The target is a bacterial HicB family antitoxin from a type II toxin-antitoxin system.

Target sequence: MKESALYAKIVEWSEEDQCFVGSAPGLVYGGCHGLDEKEVFDKLCQIVDEIIQLYHQEGKSLPPPTAGRDLANSLQQIA

Starting antibody Fv, with heavy chain (HC) and light chain (LC) each numbered sequentially: VH: QVQLVQSGAEVKKPGASVKVSCKASGYDIKYYDIHWVRQAPGQGLEWMGYIDPSDGATKYNEKFKGKATMTSDTSASTAYMELSSLRSDDTAVYYCARLLGGRNMFSYWGQGTTVTVSS VL: DIVMTQSPSTLSASVGDRVTITCKASQSIDGYLAWYQQKPGKAPKLLISDATTLQSGVPSRFSGSGSGTEFTLTISSLQPDDFATYFCQQVKSFPWTFGQGTKLEIK

Modelled complex:
């Protein structure tokens, strides 16, 4: 889903939870974790797709994009 | 559409065990944890823990360690919770629940399974 | 464990009243709070996520506010369908915990 690519996806180790956790700023703040980093990323992709569909079903505008090279380059020029 | 359907009510004697099922439809269960929530008669809600169907990993509320055992069968799209060494204070409604995508809030609930433990 | 304390435990009100239910956390949960409605014999229904976000299909008379340790659920004009038990839940830290519930009754 092309809209999924507009959102940064982060998988990181959580010492508190003793597992990998997945997040996507603006879209995903929880419910994504596991002991296999690659599986967490796969879950994260699925979860991002689900929440994007919920925005569409409710007629809501998606949050501002958080990925990727084009956005990062724009932010650097402001600095 | 996401739906969770639980097994029917159970009446058990003290010392027995019971296994509650939660069949999911409308999505692939390997992508989402299944949580279990207990509600004793006339009481509030207690989070019991979850299972991750993708690898079978579990997290239990410490209160329920040794009492509850959570399992899943992804090919049957079903999660299970077994309660062992039942006592009268295990009498409750047990819900399975799934989070709203990307949030830690329960949007999808099973209808609940009443477990009654009486002598 | 983070203790969630709701007040009041029981609230008597009439159709058309404005009611407020409060939920206090024993430590900061930022905005990681949900509100649920439960009617007898039914599973809880999510009303509000992230302390303030109204869920799809929930009437606009429901609203949530607060952050940190104190949160409120407000019903601006009670309808007959709103008489139920309401629970808050923190989802900042495991074990996730619920408030003890507030039973909203017809006066």
């Amino acid at each position: 889903m092309k809209e999924s690519a507009l959102y940064a996806k982060i998988v990181e180790w959580s010492e508190e939870d003793q597992c990998f956790v997945g997040s996507a700023p603006g879209l995903v703040y929880g419910g994504c974790h596991g002991l296999d980093e690659k599986e967490v990323f796969d879950k994260l992709c699925q979860i991002v797709d689900e929440i994007i569909q919920l925005y569409h079903q409710e007629g809501k505008s998606l949050p501002p994009p958080t990925a990727g090279r084009d956005l990062a380059n724009s932010l650097q020029q402001i600095a | 559409q996401v739906q969770l359907v639980q097994s029917g009510a159970e009446v058990k004697k003290p010392g027995a065990s019971v296994k509650v099922s939660c069949k999911a439809s409308g999505y692939d269960i390997k992508y989402y944890d299944i949580h279990w929530v207990r509600q004793a008669p006339g009481q509030g809600l207690e989070w019991m823990g979850y299972i991750d169907p993708s690898d079978g990993a579990t997290k239990y509320n410490e209160k329920f360690k040794g009492k509850a055992t959570m399992t899943s069968d992804t090919s049957a799209s079903t999660a299970y919770m077994e309660l062992s060494s039942l006592r009268s204070d295990d009498t409750a409604v047990y819900y399975c629940a799934r989070l709203l995508g990307g949030r830690n809030m329960f949007s999808y609930w099973g209808q609940g399974t009443t477990v009654t433990v009486s002598s | 464990d983070i203790v969630m304390t709701q007040s009041p435990s029981t609230l008597s009100a009439s159709v058309g009243d404005r009611v407020t239910i409060t939920c206090k956390a024993s430590q900061s949960i930022d905005g990681y709070l949900a509100w649920y409605q439960q009617k007898p014999g039914k599973a809880p229904k999510l009303l509000i996520s992230d302390a303030t976000t109204l869920q799809s299909g929930v009437p606009s008379r429901f609203s949530g506010s607060g952050s940190g340790t104190e949160f409120t659920l407000t019903i601006s004009s009670l309808q007959p369908d709103d008489f139920a038990t309401y629970f808050c839940q923190q989802v900042k830290s495991f074990p996730w915990t619920f408030g003890q519930g507030t039973k909203l009754e017809i006066k």

All structures and effects on binding here are computed, and none has been tested at the bench.

Predicted affinity following HC p.Gly101Arg turns out far lower. In the starting design, this CDR-H3 glycine hydrogen-bonds through its backbone to target Glu50, whereas the mutant cannot be placed reliably on the target. A long side chain may not fit the loop in this arrangement. The starting design remains the template, the best design so far.

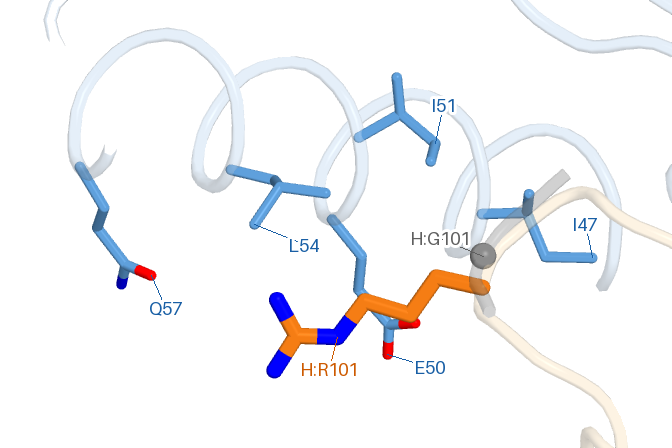
HC p.Gly101Arg near target Glu50, Ile51 and Leu54, with the old residue gray, the new one orange and the target blue. Dashes in these pictures mark polar contacts in a single prediction; the description keeps to bonds found in a majority of the models.

If HC p.Ala57Gly, p.Gly101Arg and p.Arg103Val are made together, binding is likely to be better. The antibody shifts position. HC Arg103 only grazes target Tyr29 and Ile51, but its valine replacement rests against Val28. HC Leu100 gains target Ile47, and HC Phe106 gains Ile51 and Leu54. HC Arg101 merely brushes target Tyr29, and HC position 57 makes no lasting contact either way. Added hydrophobic packing may explain the gain, though no single swap can be credited. All three enter the template.

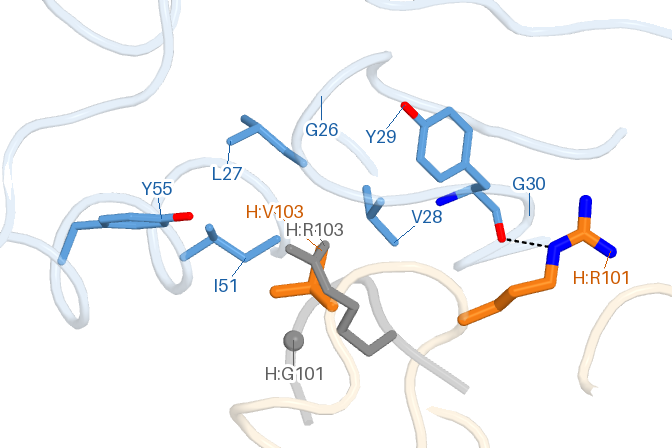
HC p.Arg103Val and p.Gly101Arg beside target Val28, Tyr29 and Ile51.

Relative to the template, HC p.Tyr31Ile with p.Arg98Ser is predicted to strongly disfavor complex formation. HC Tyr31 lies against target Lys43 and Gln46, while HC Arg98 forms a salt bridge with Glu50 on the same helix. Without them, no dependable binding arrangement emerges, and either loss could be responsible.

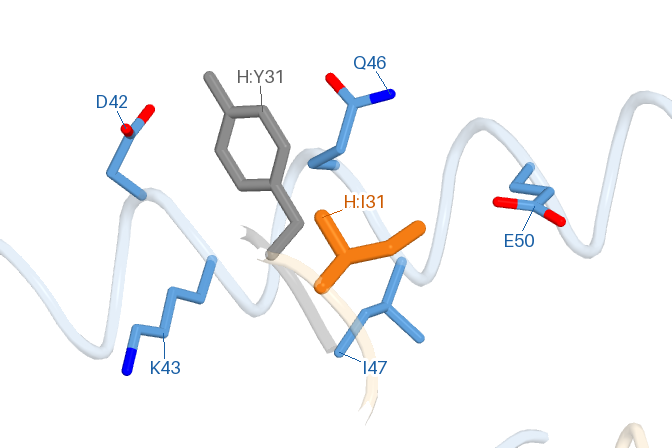
HC p.Tyr31Ile, overlaid on the template's pose, near target Asp42, Lys43 and Gln46.

HC p.Gly102Arg appears to impair modeled binding severely. The glycine just reaches target Tyr29, and the mutant's placement is uncertain. Glycine can matter without much contact, since its small size and backbone freedom may let the loop approach closely.

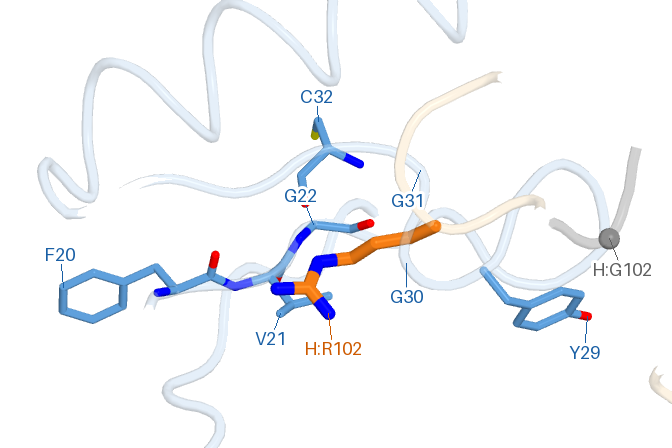
HC p.Gly102Arg, overlaid on the template's pose, near target Val21, Tyr29 and Gly30.

Computed affinity after HC p.Asp33Ser turns out much lower. The CDR-H1 aspartate sits against target His33 and hydrogen-bonds to it, while the serine mutant finds no well-defined position. Shorter and uncharged, serine is probably a poor substitute beside the histidine ring.

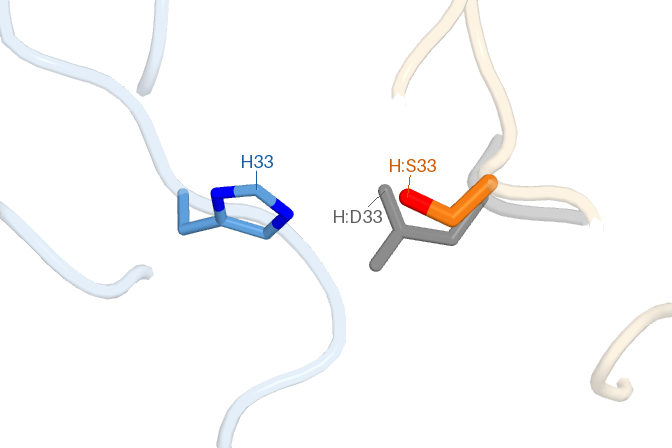
HC p.Asp33Ser, overlaid on the template's pose, beside target His33.

With HC p.Phe106Lys and LC p.Pro95Thr, binding is expected to be better. The phenylalanine's packing against target Ile51 and Leu54 gives way to light lysine contacts with Leu54 and Glu58. LC position 95 has no consistent target contact before or after, but its neighbor, LC Phe94, now meets target Asp17 and His33. Removing proline may let CDR-L3 adjust, and lysine may suit the nearby acidic residue. Both swaps are carried forward.

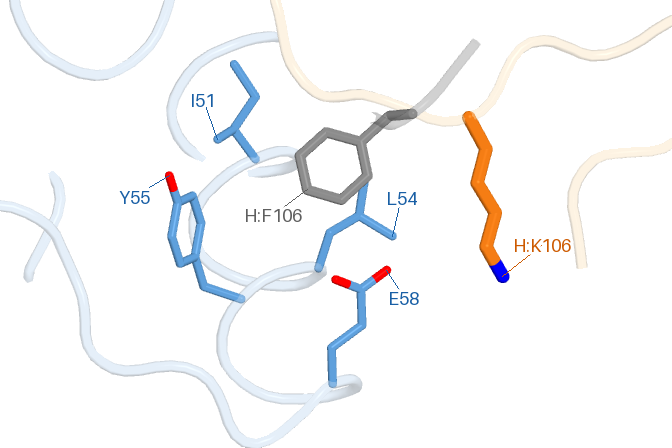
HC p.Phe106Lys near target Ile51, Leu54 and Glu58.

Against this template, restoring the original CDR-H3 through HC p.Arg101Gly, p.Val103Arg and p.Lys106Phe seems to disfavor the modeled complex. HC Arg101 by now forms a salt bridge with target Asp17 and a hydrogen bond to the Gly30 backbone; glycine bonds to Glu50 instead. HC position 103 trades target Val28 for Tyr29, and HC Phe106 finds no stable partner. The antibody shifts, and LC Phe94 loses target His33. New contacts from HC Tyr32, Tyr50 and Leu100 apparently do not compensate.

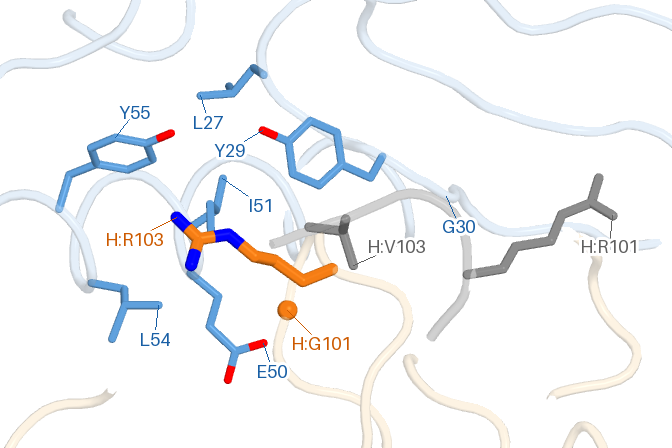
HC p.Val103Arg and p.Arg101Gly near target Tyr29, Gly30, Glu50 and Ile51.

Combining HC p.Asp33Thr, HC p.Arg98His and LC p.Ser56Arg appears to impair predicted binding greatly. The original residues make polar bonds to target His33, Glu50 and Glu58, respectively. Arginine might seem a good partner for Glu58, but the mutant has no trustworthy bound structure, and the three effects cannot be separated.

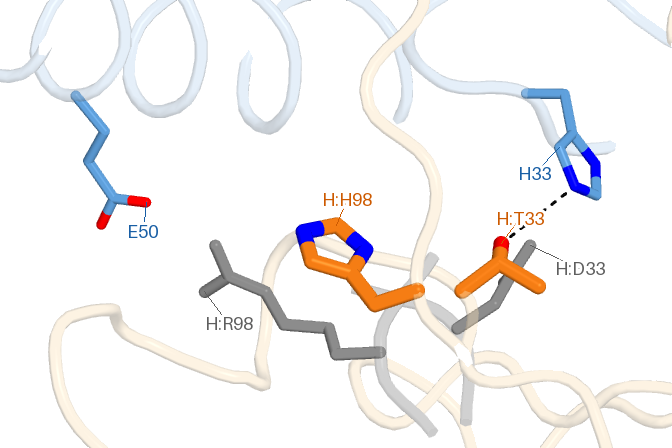
HC p.Asp33Thr and p.Arg98His with target His33 and Glu50.

Predicted affinity following HC p.Arg98Leu alone is far lower. The salt bridge to target Glu50 disappears, and leucine makes no lasting contact in its place. The antibody moves, gaining contacts with target Ile47, Glu16 and Asp17 and separating the like charges of HC Asp55 and target Glu39. These gains fall short, suggesting that the salt bridge is an anchor.

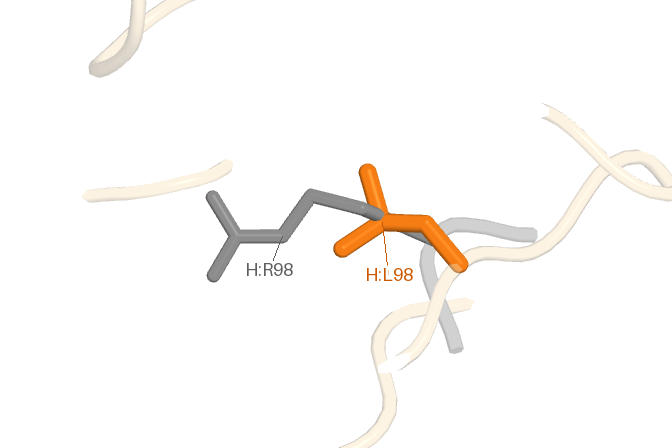
HC p.Arg98Leu, with the template overlaid on the mutant's pose.

If HC p.Leu100Asp and p.Arg101Gln are made, binding is likely to be much poorer. The leucine skims target Gly31 and Ile47, but aspartate holds neither. Glutamine replaces the arginine's bonds to target Asp17 and Gly30 with faint contacts along Leu27 to Gly30. The unchanged HC Arg98 also loses its bridge to target Glu50, perhaps because the new negative charge disturbs that pair.

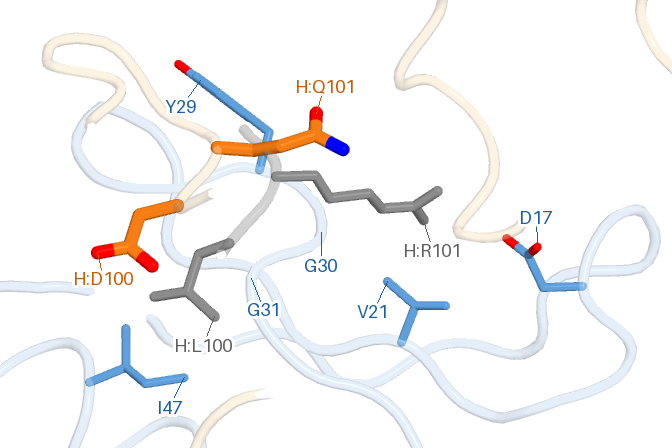
HC p.Arg101Gln and p.Leu100Asp near target Asp17, Gly30, Gly31 and Ile47.

Relative to the template, HC p.Tyr50Thr, p.Arg98Tyr and p.Arg101Tyr are computed to disfavor complex formation heavily. HC position 50 loses target His33, and HC position 98 loses Glu50. HC Tyr101 lies against target Gly30 and Gly31 but cannot form the salt bridge to Asp17. New hydrogen bonds from LC Ser93 and Phe94 to that aspartate seem insufficient to offset the losses.

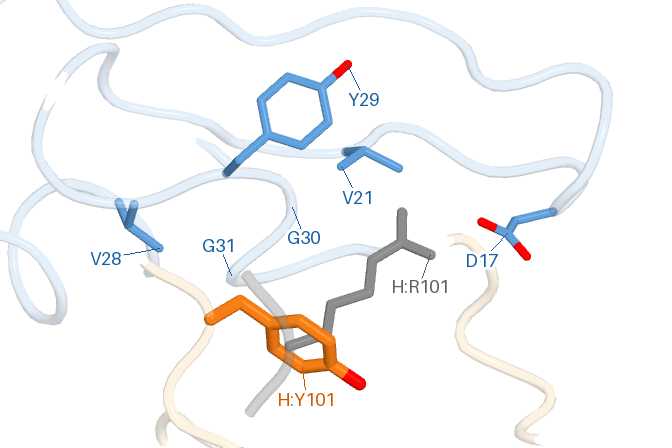
HC p.Arg101Tyr near target Asp17, Gly30 and Gly31.

HC p.Tyr31Gln with p.Met105Leu appears to weaken modeled binding sharply. Glutamine keeps the tyrosine's contacts with target Lys43 and Gln46 but loses Asp42. HC Met105 nestles against target Glu50, Ile51 and Leu54, none of which the shorter, branched leucine holds. Both swaps reduce coverage of the helix, a plausible cause of the drop.

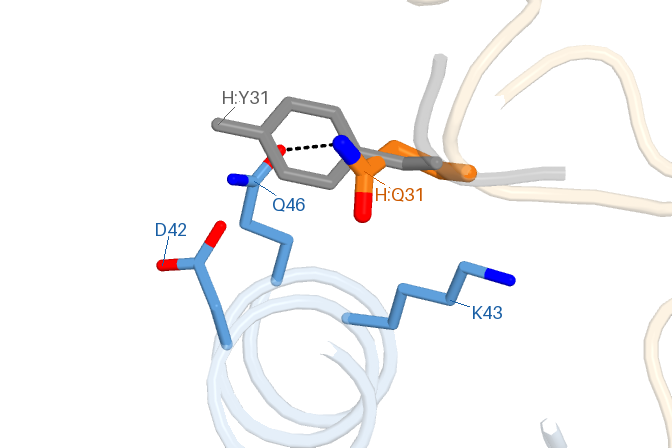
HC p.Tyr31Gln beside target Asp42, Lys43 and Gln46.

Computed affinity following HC p.Asn104Leu turns out higher. Asparagine makes only glancing contact with target Leu27 and Lys60. Leucine settles against target Leu54, Tyr55 and Lys60, and HC Lys106 now packs against Leu54 too. A leucine, an aromatic ring and a lysine's hydrocarbon stem offer a largely nonpolar surface, which probably suits leucine better than a polar amide. The swap joins the template.

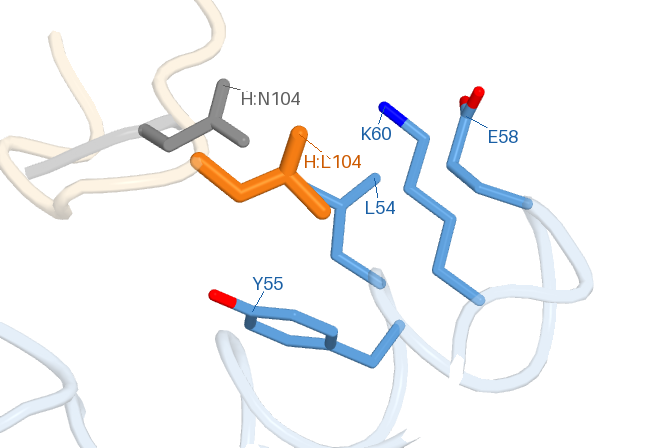
HC p.Asn104Leu near target Leu54, Tyr55 and Lys60.

If HC p.Arg101Gln and p.Val103Ile are made, binding is expected to be comparable. Glutamine exchanges the hydrogen bond to the target's Gly30 backbone for packing against Val28 and Gly31. Isoleucine retains valine's packing and backbone hydrogen bond with target Leu27 but loses Tyr29. The trades seem to balance, so HC Arg101 looks replaceable in this setting. The template stays as it is.

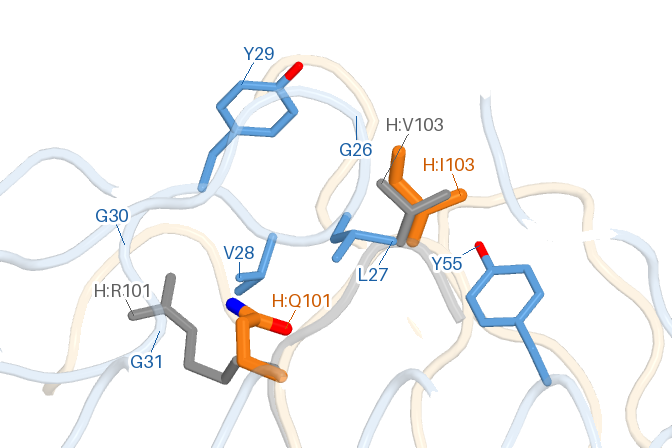
HC p.Val103Ile and p.Arg101Gln along target Leu27, Val28, Tyr29 and Gly31.

Compared with the template, HC p.Tyr31Met, p.Asp33Gln and p.Leu104Ile are predicted to strongly disfavor complex formation. HC position 31 loses target Asp42, HC position 104 loses Lys60, and LC Phe94 loses Cys32. Yet HC Gln33 keeps its hydrogen bond to target His33, and HC Arg101 gains a backbone bond to Tyr29. These modest changes do not fully explain so large a drop.

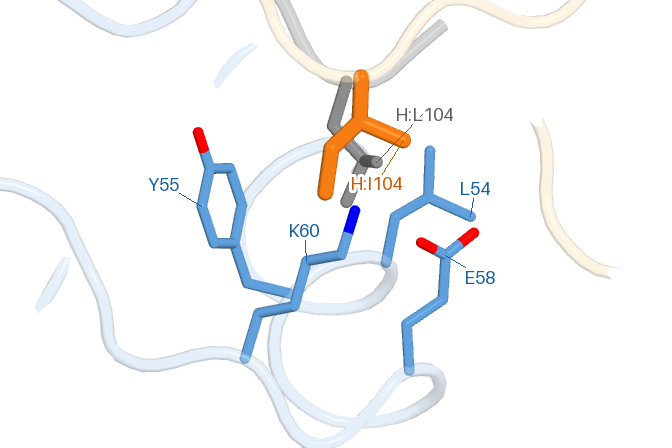
HC p.Leu104Ile near target Leu54, Tyr55 and Lys60.

The best design overall carries HC p.Ala57Gly, p.Gly101Arg, p.Arg103Val, p.Asn104Leu and p.Phe106Lys, plus LC p.Pro95Thr. It is predicted to bind far better than the starting antibody, and its interface is modeled with confidence.

Final sequence: VH: QVQLVQSGAEVKKPGASVKVSCKASGYDIKYYDIHWVRQAPGQGLEWMGYIDPSDGGTKYNEKFKGKATMTSDTSASTAYMELSSLRSDDTAVYYCARLLRGVLMKSYWGQGTTVTVSS VL: DIVMTQSPSTLSASVGDRVTITCKASQSIDGYLAWYQQKPGKAPKLLISDATTLQSGVPSRFSGSGSGTEFTLTISSLQPDDFATYFCQQVKSFTWTFGQGTKLEIK

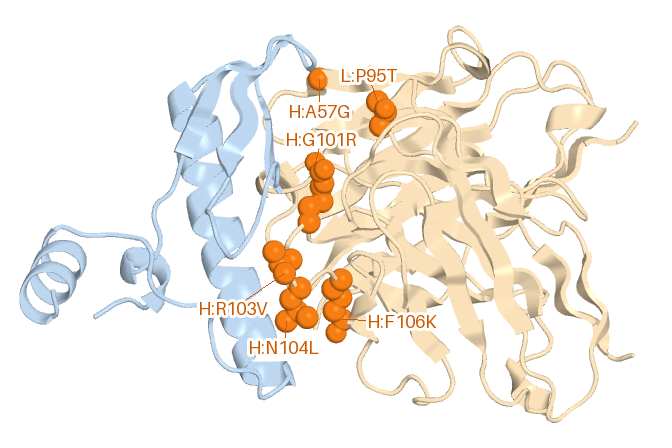
The whole final complex, with the target pale blue, the antibody pale orange and side chains that differ from the start as orange spheres.

The predictions favor a binder that holds both the target's helix and its stretch from Leu27 to His33. On the helix, they favor arginine at HC 98 for target Glu50, tyrosine at HC 31 across Asp42, Lys43 and Gln46, and nonpolar leucine at HC 104 against Leu54, Tyr55 and nearby Lys60. HC Tyr32 adds a polar bond to target Glu50, as HC Asp52 and Ser54 do to Lys43, although no mutant tests them.

Around target His33, the favored arrangement is HC Asp33 with the aromatic rings of HC Tyr50 and LC Phe94. The target's Leu27 to Gly30 loop appears to suit glycine at HC 102 and valine or isoleucine at HC 103. Arginine or glutamine can serve at HC 101, depending on the neighboring residues.

The predictions argue against breaking the HC Arg98 salt bridge, shrinking HC Asp33 to serine, placing arginine at HC 102, or adding it at HC 101 with no other change. Less certainly, because the evidence comes from combined swaps, they also disfavor an acidic residue at HC 100 and replacement of HC Tyr31 or Met105.